User: I'm starting from an antibody Fv and a target, the DNA binding domain protein of the excisionase family from Sporomusaceae.
Target sequence: MTCKCGIDLTPKAKFCPECGTPAPKPEPLKESKIEEILTTYEAAEFLKISRWKIYDLIRKKQIPFKEVGTQKRFVKARLIEWMQV
Starting Fv, VH then VL: VH: EVQLVESGGGVVQPGRSLRLSCAASGFTSNSLEMHWVRQAPGKGLEWVAVIEDSGSETYYADSVKGRFTISRDNSKSTLYLQMNNLRAEDTAVYYCARLQYIYDSSTGSRILLLLYWGQGTLVTVSS VL: QSVLTQPPSVSAAPGQKVTISCSGSSSNIGFLDVSWYQQLPGTAPKLLIYDDSKRLSGIPDRFSGSKSGTSATLGITGLQTGDEADYYCGTDDVIQKTYVFGGGTKLTVL

Modelled complex:
Amino acid sequence: MTCKCGIDLTPKAKFCPECGTPAPKPEPLKESKIEEILTTYEAAEFLKISRWKIYDLIRKKQIPFKEVGTQKRFVKARLIEWMQV
Amino acid sequence: EVQLVESGGGVVQPGRSLRLSCAASGFTSNSLEMHWVRQAPGKGLEWVAVIEDSGSETYYADSVKGRFTISRDNSKSTLYLQMNNLRAEDTAVYYCARLQYIYDSSTGSRILLLLYWGQGTLVTVSS
Amino acid sequence: QSVLTQPPSVSAAPGQKVTISCSGSSSNIGFLDVSWYQQLPGTAPKLLIYDDSKRLSGIPDRFSGSKSGTSATLGITGLQTGDEADYYCGTDDVIQKTYVFGGGTKLTVL
């Protein structure tokens, strides 16, 4: 990360030590499958859990997902973040 | 060519046992769930059991719990159904079926479907 | 008794349209995607519709699916005699932890 004043910041920096400006938000990860949208079945496969376990997580609101009508969709990058706690 | 072929059906007396097999061929992976589904003569489809890809998780319909055991041998690409203490109500054509990924071009995602079915094997339980 | 309820039969003339309903609950149709299967006389079932409304490759666009709440509907337009079959809805049930089918609907083309 680079502050607008030109100094390099660590990935965890909250403020620039030189100018006091809040650190810029991290850039999105380089192109990969991070922006990939997953169905419930694909999310279970990615997490290496049974579909019954992912159904349980969804019912308990313990996994990040979006509803689009009656369908549930998962952003892979959000699942990765969620797994990191 | 993808095929599922059931075998092992026949006529048996109540209380006896029978073992069904389903040979899978032409698939590029054995990493998906396999199911047994049955259909009594003149009746609808009844789901019986599922086994996941590794064989470590199995689920059964209430009507067969404790009497039927689903298993698989991935080295032989074969699914099994051991049926014990058979009852007249178990008389049916037994189908094996397999989940498969397909590519959904509208979303760019893979979707998991119960896509492939065998032609079935008849089990008749009568005295 | 099936977990998912379908009418036992429907009929219409060639060229007409029919709908087949499938009623479930919040633990199945209300939670998960619905698939529809066709079983021609003397054959194994074949998948027609998945993900509530999407046709499997090669299925004519006169077959359609929809879902609202805990009910799903299969629509068939331009009926042909070759459409005469039994039709089943199916999905997972998250409470029972099983797959469930409807009781089936026999379509007769008069």
How does this design sit on the target?

Model: Both chains contact the target, mostly along its helices. In VH, Glu33 forms a salt bridge with target Arg51, Tyr59 packs on Trp52, Tyr101 hydrogen-bonds to Glu45, Leu112 packs on Tyr41, and Arg110 reaches Glu42 and Glu45. In VL, Phe31 covers Tyr55, Ile58, Arg59 and Lys72, Leu32 and Val94 pack on Tyr55, Lys97 packs on Trp52, and Asp92 engages Arg51, Trp52 and Tyr55. Numbering runs sequentially along each chain. Everything here, structures and binding effects alike, is a plausible but unverified prediction from a structural model.

User: Suppose VH p.Arg110Ser, in CDR-H3, were present. Would this binder become a poorer predicted binder of the target?

Model: No, it is predicted to be about as good as before, so the baseline stays as it is. Arg110 makes a salt bridge with target Glu45 and a backbone hydrogen bond to Glu42. Ser110 has no charge to offer Glu45, but the backbone bond remains. The pose also shifts, which may help absorb the loss.

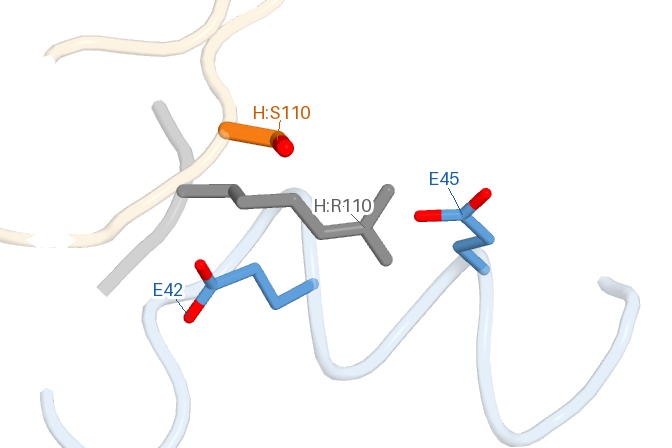
VH p.Arg110Ser near target Glu42 and Glu45, with the old side chain in gray, the new one in orange and the target's residues in blue. These views use one predicted model apiece and draw its polar contacts as dashes; the text goes by what most predictions agree on, which may be fewer bonds.

User: For the VH p.Val50Leu/VH p.Tyr101Arg/VL p.Lys97Tyr variant, indicate the direction of any change in predicted binding to the target.

Model: Upward: binding is predicted to improve, and this mutant becomes the baseline. In CDR-H2, Val50 has no steady contact, while Leu50 packs on target Trp52. In CDR-H3, Tyr101's hydrogen bond to Glu45 gives way to a salt bridge from Arg101. In CDR-L3, Tyr97 still packs on Trp52, as Lys97 does, and adds a hydrogen bond to Asp56. Greasy and aromatic surface against Trp52 and positive charge against Glu45 are sensible matches, but the three substitutions arrive together and the pose moves, so none can be credited alone.

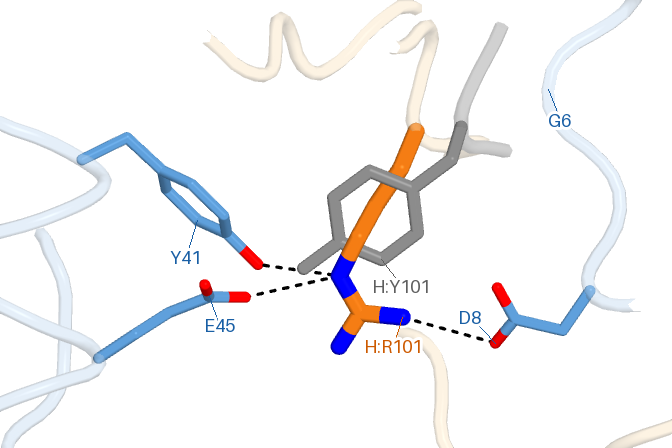
VH p.Tyr101Arg near target Gly6, Asp8, Tyr41 and Glu45, with the old binder laid onto the new pose.

User: Is the VH p.Glu33Leu variant worth synthesizing if my goal is tighter predicted binding?

Model: No, it is predicted to bind far worse, and the baseline is kept. Glu33, in CDR-H1, holds a salt bridge with target Arg51. Leucine has no charge, so it cannot replace that bond, which is the likely reason for the large predicted loss. The model finds no trustworthy placement for this mutant, so its new contacts can't be read.

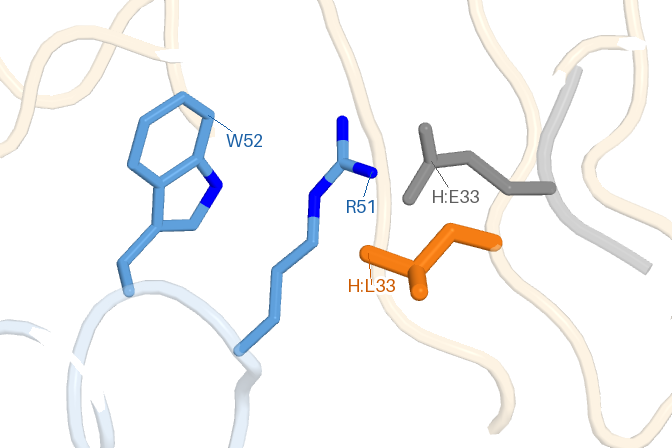
VH p.Glu33Leu near target Arg51 and Trp52.

User: Suppose VH p.Tyr103Phe, in CDR-H3, were present. Would this binder become a poorer predicted binder of the target?

Model: No, about as good as before, by prediction, and the baseline doesn't change. Neither Tyr103 nor Phe103 has a steady contact with the target. The substitution removes one hydroxyl, and at a position that isn't engaging the target, that probably costs little.

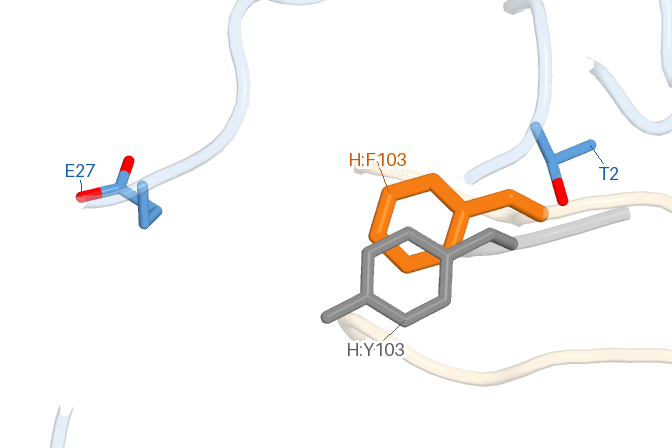
VH p.Tyr103Phe, with target Thr2 and Glu27 drawn.

User: For the VH p.Arg101Tyr/VH p.Leu112Ile/VL p.Asp92Asn variant, indicate the direction of any change in predicted binding to the target.

Model: Downward: binding is predicted to deteriorate badly, and the baseline stands. Two charged contacts are at stake: Arg101 with target Glu45, and Asp92, in CDR-L3, with Arg51. Tyrosine and asparagine are both uncharged, so losing these salt bridges is a likely cause. Leu112, in CDR-H3, has no steady contact in the baseline. No reliable pose emerges for the mutant, and the trio can't be untangled.

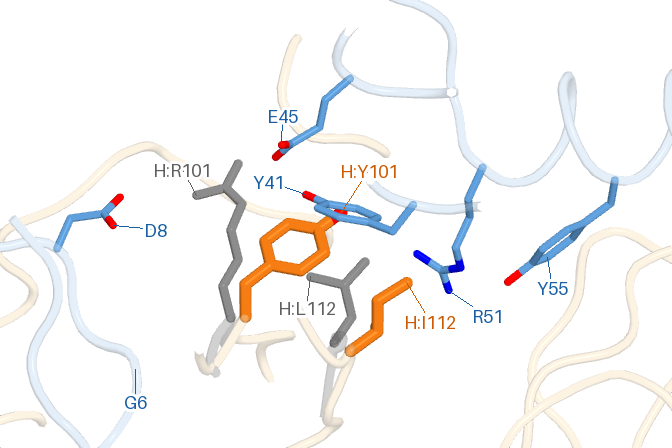
VH p.Arg101Tyr/VH p.Leu112Ile near target Gly6, Asp8, Tyr41, Glu45, Arg51 and Tyr55, with the variant laid onto the earlier design's pose.

User: Is the VH p.Glu57Asp/VH p.Leu115Met/VL p.Leu32Phe variant worth synthesizing if my goal is tighter predicted binding?

Model: No, its predicted binding is far poorer, so nothing is carried forward. In the baseline, VL Leu32, in CDR-L1, packs on target Tyr55. VH Glu57, in CDR-H2, only grazes Ser50, and VH Leu115, in CDR-H3, has no steady contact. The bulkier Phe32 may crowd Tyr55, but that is a guess: the mutant has no dependable pose, and the three substitutions aren't separated.

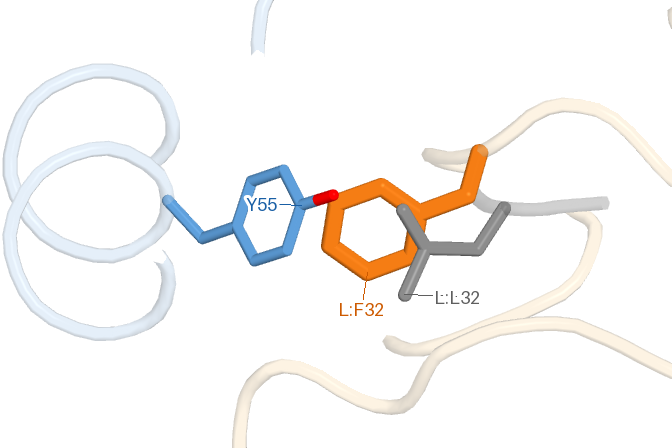
VL p.Leu32Phe near target Tyr55.

User: Suppose VL p.Tyr97Met, in CDR-L3, were present. Would this binder become a poorer predicted binder of the target?

Model: No, it is predicted to be about as good as before, and the baseline keeps Tyr97. Met97 loses the hydrogen bond to target Asp56 but still packs on Trp52. Methionine is also large and greasy, so the packing may be what counts more here.

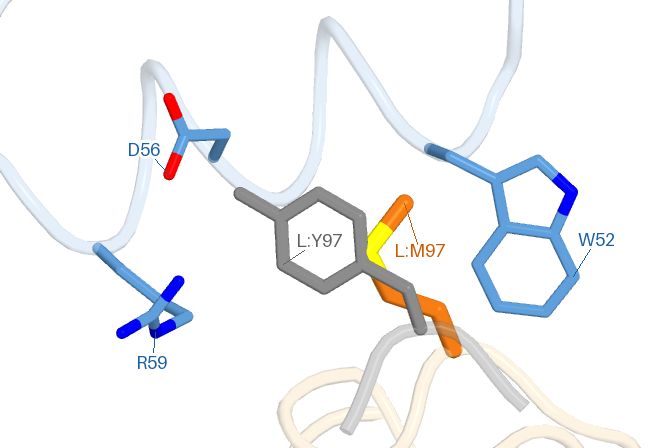
VL p.Tyr97Met near target Trp52, Asp56 and Arg59.

User: For the VH p.Leu50Phe variant, indicate the direction of any change in predicted binding to the target.

Model: Downward: binding is predicted to deteriorate, and Leu50 stays in the baseline. Both side chains pack on target Trp52, so the listed contacts don't explain the drop. Phenylalanine is larger and more rigid, and may simply fit less well in this part of CDR-H2.

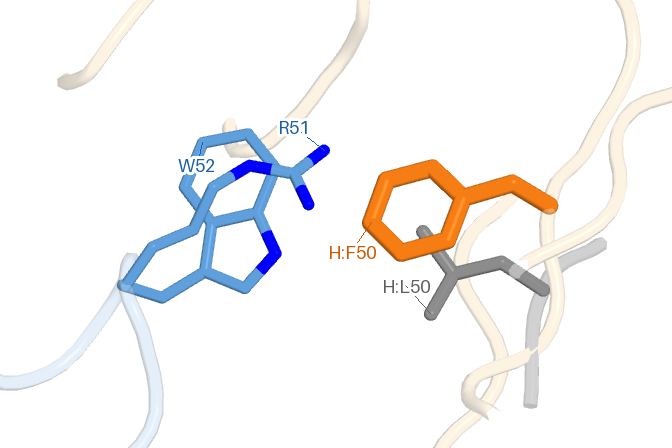
VH p.Leu50Phe near target Arg51 and Trp52.

User: Is the VH p.Ser109Thr/VH p.Arg110Ser/VH p.Ile111His variant worth synthesizing if my goal is tighter predicted binding?

Model: Yes, likely worth it: binding is predicted to improve, and all three CDR-H3 substitutions join the baseline. Ser109 only brushes target Glu42, whereas Thr109 packs on Thr39. Arg110 has no steady contact in this baseline, while Ser110 packs on Tyr41 and Glu42 and makes a backbone hydrogen bond to Glu42. His111 lightly touches Tyr41, where Ile111 has no steady contact. The smaller Ser110 may let the loop sit closer, but the pose shifts and the credit is shared. Ser110 alone was predicted neutral in the starting design.

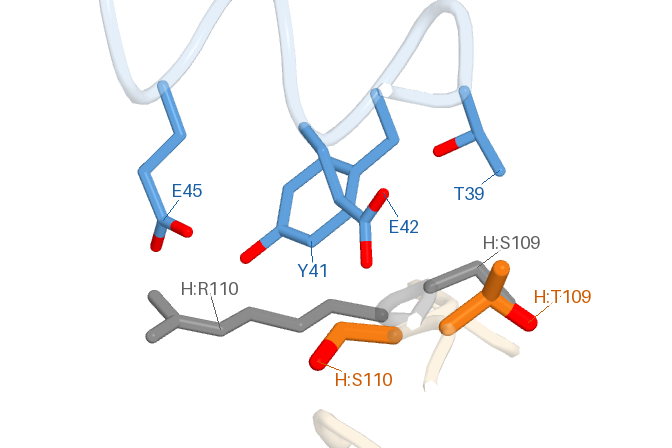
VH p.Ser109Thr/VH p.Arg110Ser near target Thr39, Tyr41, Glu42 and Glu45.

User: Suppose VH p.Tyr59His/VL p.Phe31Trp/VL p.Tyr97Ile were present. Would this binder become a poorer predicted binder of the target?

Model: Yes, a far poorer one, by prediction, and the baseline is unchanged. In CDR-L1, Trp31 still packs on target Ile58, Arg59 and Lys72 but loses Tyr55 and the backbone hydrogen bond to Lys72. Ile97 keeps Trp52 but can't hydrogen-bond to Asp56 through its side chain. His59, in CDR-H2, still packs on Trp52. VH Glu57 gains a hydrogen bond to Ser50, and VL Val94 loses its packing on Arg59. The bulk of Trp31 may be the problem, though the trio doesn't prove it.

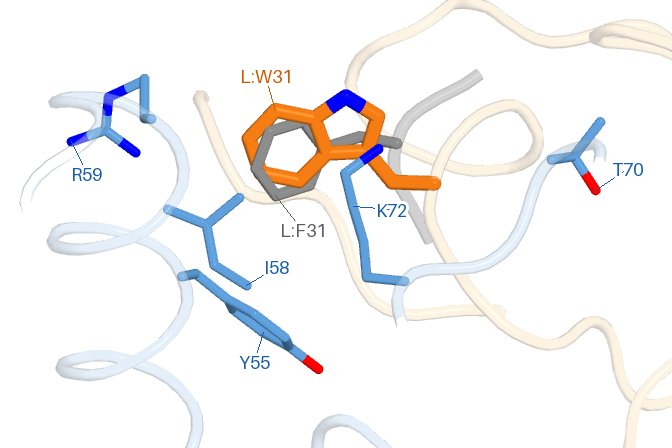
VL p.Phe31Trp near target Tyr55, Ile58, Arg59, Thr70 and Lys72.

User: For the VH p.Tyr103His/VL p.Phe31Trp/VL p.Tyr97Asn variant, indicate the direction of any change in predicted binding to the target.

Model: Downward: binding is again predicted to deteriorate badly, and the baseline holds. Trp31 this time keeps target Tyr55 but loses Arg59 and the backbone hydrogen bond to Lys72. Asn97 hardly reaches Trp52 and loses Asp56; being small and polar, it is a weak substitute for an aromatic ring. VH position 103 still has no steady contact. The pose shifts and VL Lys67 no longer packs on Thr70, so blame can't be assigned to one substitution.

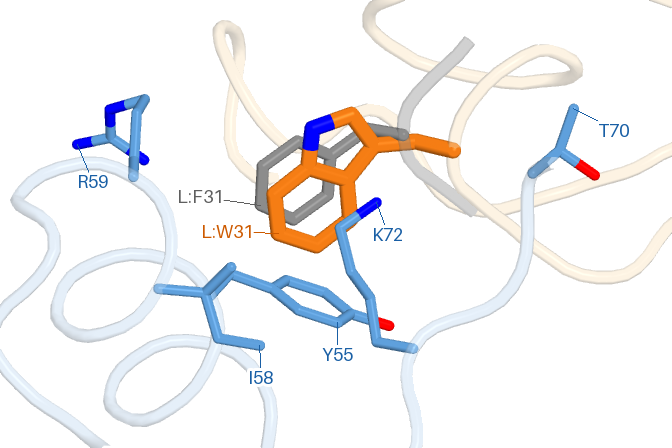
VL p.Phe31Trp, in the variant with VL p.Tyr97Asn, near target Tyr55, Ile58, Arg59, Thr70 and Lys72.

User: Is the VL p.Leu32Val variant worth synthesizing if my goal is tighter predicted binding?

Model: Yes, likely worth it: this single substitution is predicted to improve binding, and Val32 enters the baseline. Both Leu32 and Val32 pack on target Tyr55, so the contact list alone doesn't account for the gain. Valine is smaller yet still greasy, and the pose shifts, so a better fit against Tyr55 is a reasonable inference.

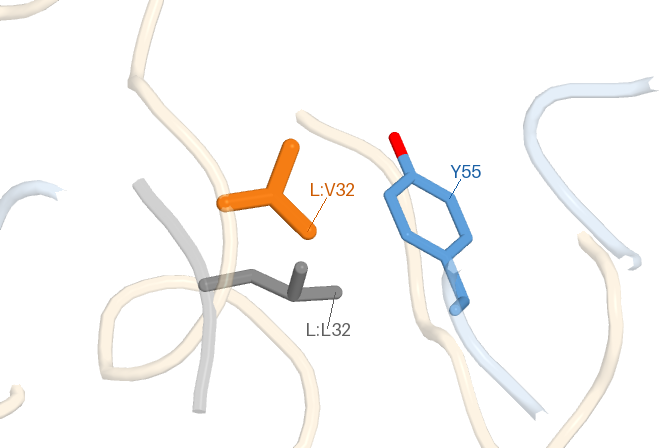
VL p.Leu32Val near target Tyr55.

User: Suppose VH p.Leu114Ile/VL p.Ile95Ser/VL p.Gln96Ala were present. Would this binder become a poorer predicted binder of the target?

Model: No, about as good as before, by prediction, so the baseline stays put. VH Leu114, in CDR-H3, and VL Gln96, in CDR-L3, have no steady contacts before or after. VL position 95 only grazes target Arg59 with either residue. VL Val94 gains a backbone hydrogen bond to Arg59 as the pose shifts, with no clear predicted benefit.

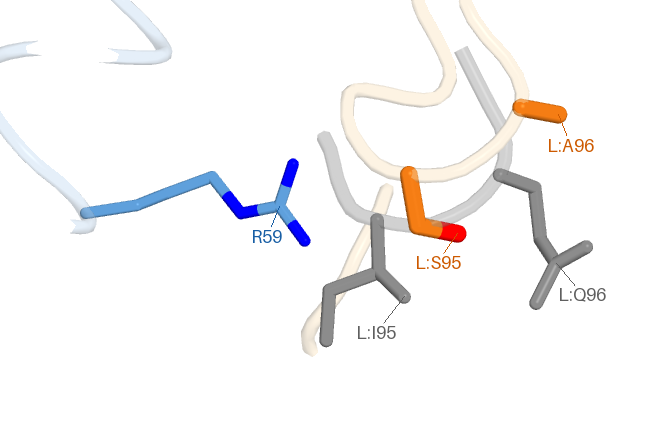
VL p.Ile95Ser/VL p.Gln96Ala near target Arg59.

User: For the VH p.Leu114Ile/VL p.Ile95Ser/VL p.Thr98Gln variant, indicate the direction of any change in predicted binding to the target.

Model: No directional change is predicted, and the baseline remains. VL position 98, in CDR-L3, only skims target Trp52 as threonine or glutamine, and positions 114 and 95 behave as they did in the previous mutant. With the shifted pose, VH Thr28 packs on Pro17, VH Gln100 packs on Ile7, and Val94 again gains its bond to Arg59. Extra contacts don't guarantee a better prediction.

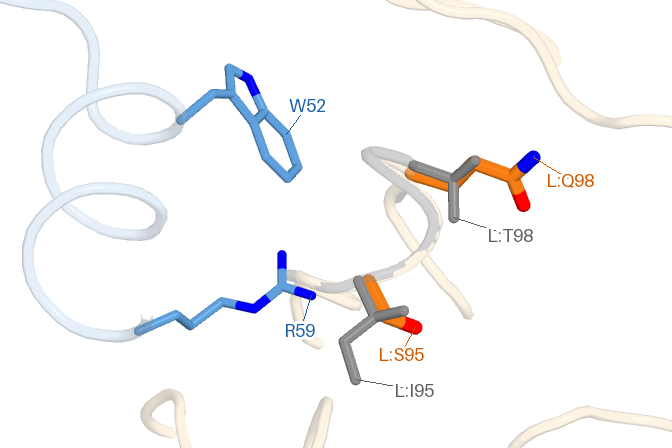
VL p.Ile95Ser/VL p.Thr98Gln near target Trp52 and Arg59.

User: Is the VH p.His35Trp/VH p.Thr109His/VL p.Phe31Pro variant worth synthesizing if my goal is tighter predicted binding?

Model: No, binding is predicted to weaken, and the baseline is retained. Pro31 merely touches target Lys72, giving up Phe31's broad packing and its backbone hydrogen bond. His109 keeps Thr39 and adds packing and a hydrogen bond to Glu42, while VH position 35, in CDR-H1, only brushes Arg51 either way. VL Asp52 gains hydrogen bonds to Thr70 and Gln71, but VH Leu50 loses Trp52 and VL Tyr97 loses its bond to Asp56. Losing Phe31's aromatic surface is a likely contributor, not an isolated cause.

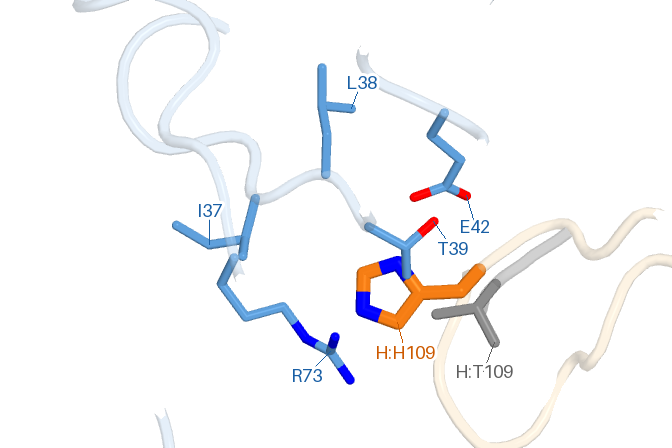
VH p.Thr109His near target Ile37, Leu38, Thr39, Glu42 and Arg73.

User: Which design is the overall best, then?

Model: The mutant that adds VL p.Leu32Val. Relative to the start, it carries VH Leu50, Arg101, Thr109, Ser110 and His111, and VL Val32 and Tyr97. It is predicted to bind far better than the starting design, with a confidently modelled interface.
Final Fv, VH then VL: VH: EVQLVESGGGVVQPGRSLRLSCAASGFTSNSLEMHWVRQAPGKGLEWVALIEDSGSETYYADSVKGRFTISRDNSKSTLYLQMNNLRAEDTAVYYCARLQRIYDSSTGTSHLLLLYWGQGTLVTVSS VL: QSVLTQPPSVSAAPGQKVTISCSGSSSNIGFVDVSWYQQLPGTAPKLLIYDDSKRLSGIPDRFSGSKSGTSATLGITGLQTGDEADYYCGTDDVIQYTYVFGGGTKLTVL

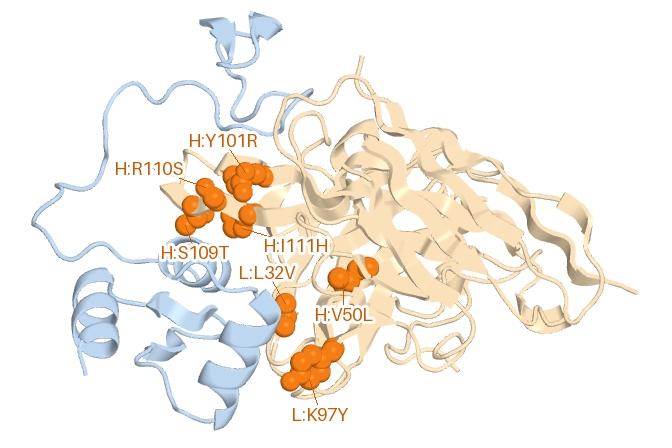
The whole final complex, with the target in pale blue, the binder in pale orange, and the side chains that differ from the start as orange spheres.

User: What does this target want from a binder?

Model: The predictions favor matched charges around a greasy, aromatic core. Keep an acid at VH 33 for target Arg51; removing it alone is predicted to be very costly. VL Asp92 faces the same arginine, and VH Arg101 faces Glu45. Keeping both charges looks prudent, though they were only removed together.

Against Trp52, favor leucine over phenylalanine at VH 50, and a large side chain that packs well at VL 97. Tyrosine and methionine are predicted to be equivalent there, so the bond to Asp56 seems dispensable. VH Tyr59 also packs on Trp52, but its own importance is untested.

Against Tyr55, favor compact, greasy valine at VL 32. Keep phenylalanine at VL 31, which also covers Ile58, Arg59 and Lys72: tryptophan and proline appear only in mutants predicted to be worse, always alongside other substitutions. In CDR-H3, Thr109 and Ser110 suit the stretch from Thr39 to Glu42, as part of a trio with His111.

Avoid stripping charge from the salt bridges or adding bulk at VH 50, and be wary of bulk at VL 31 and 32. Positions with little or no contact, such as VH 103 and 114 or VL 95, 96 and 98, offer little predicted gain from the substitutions tried.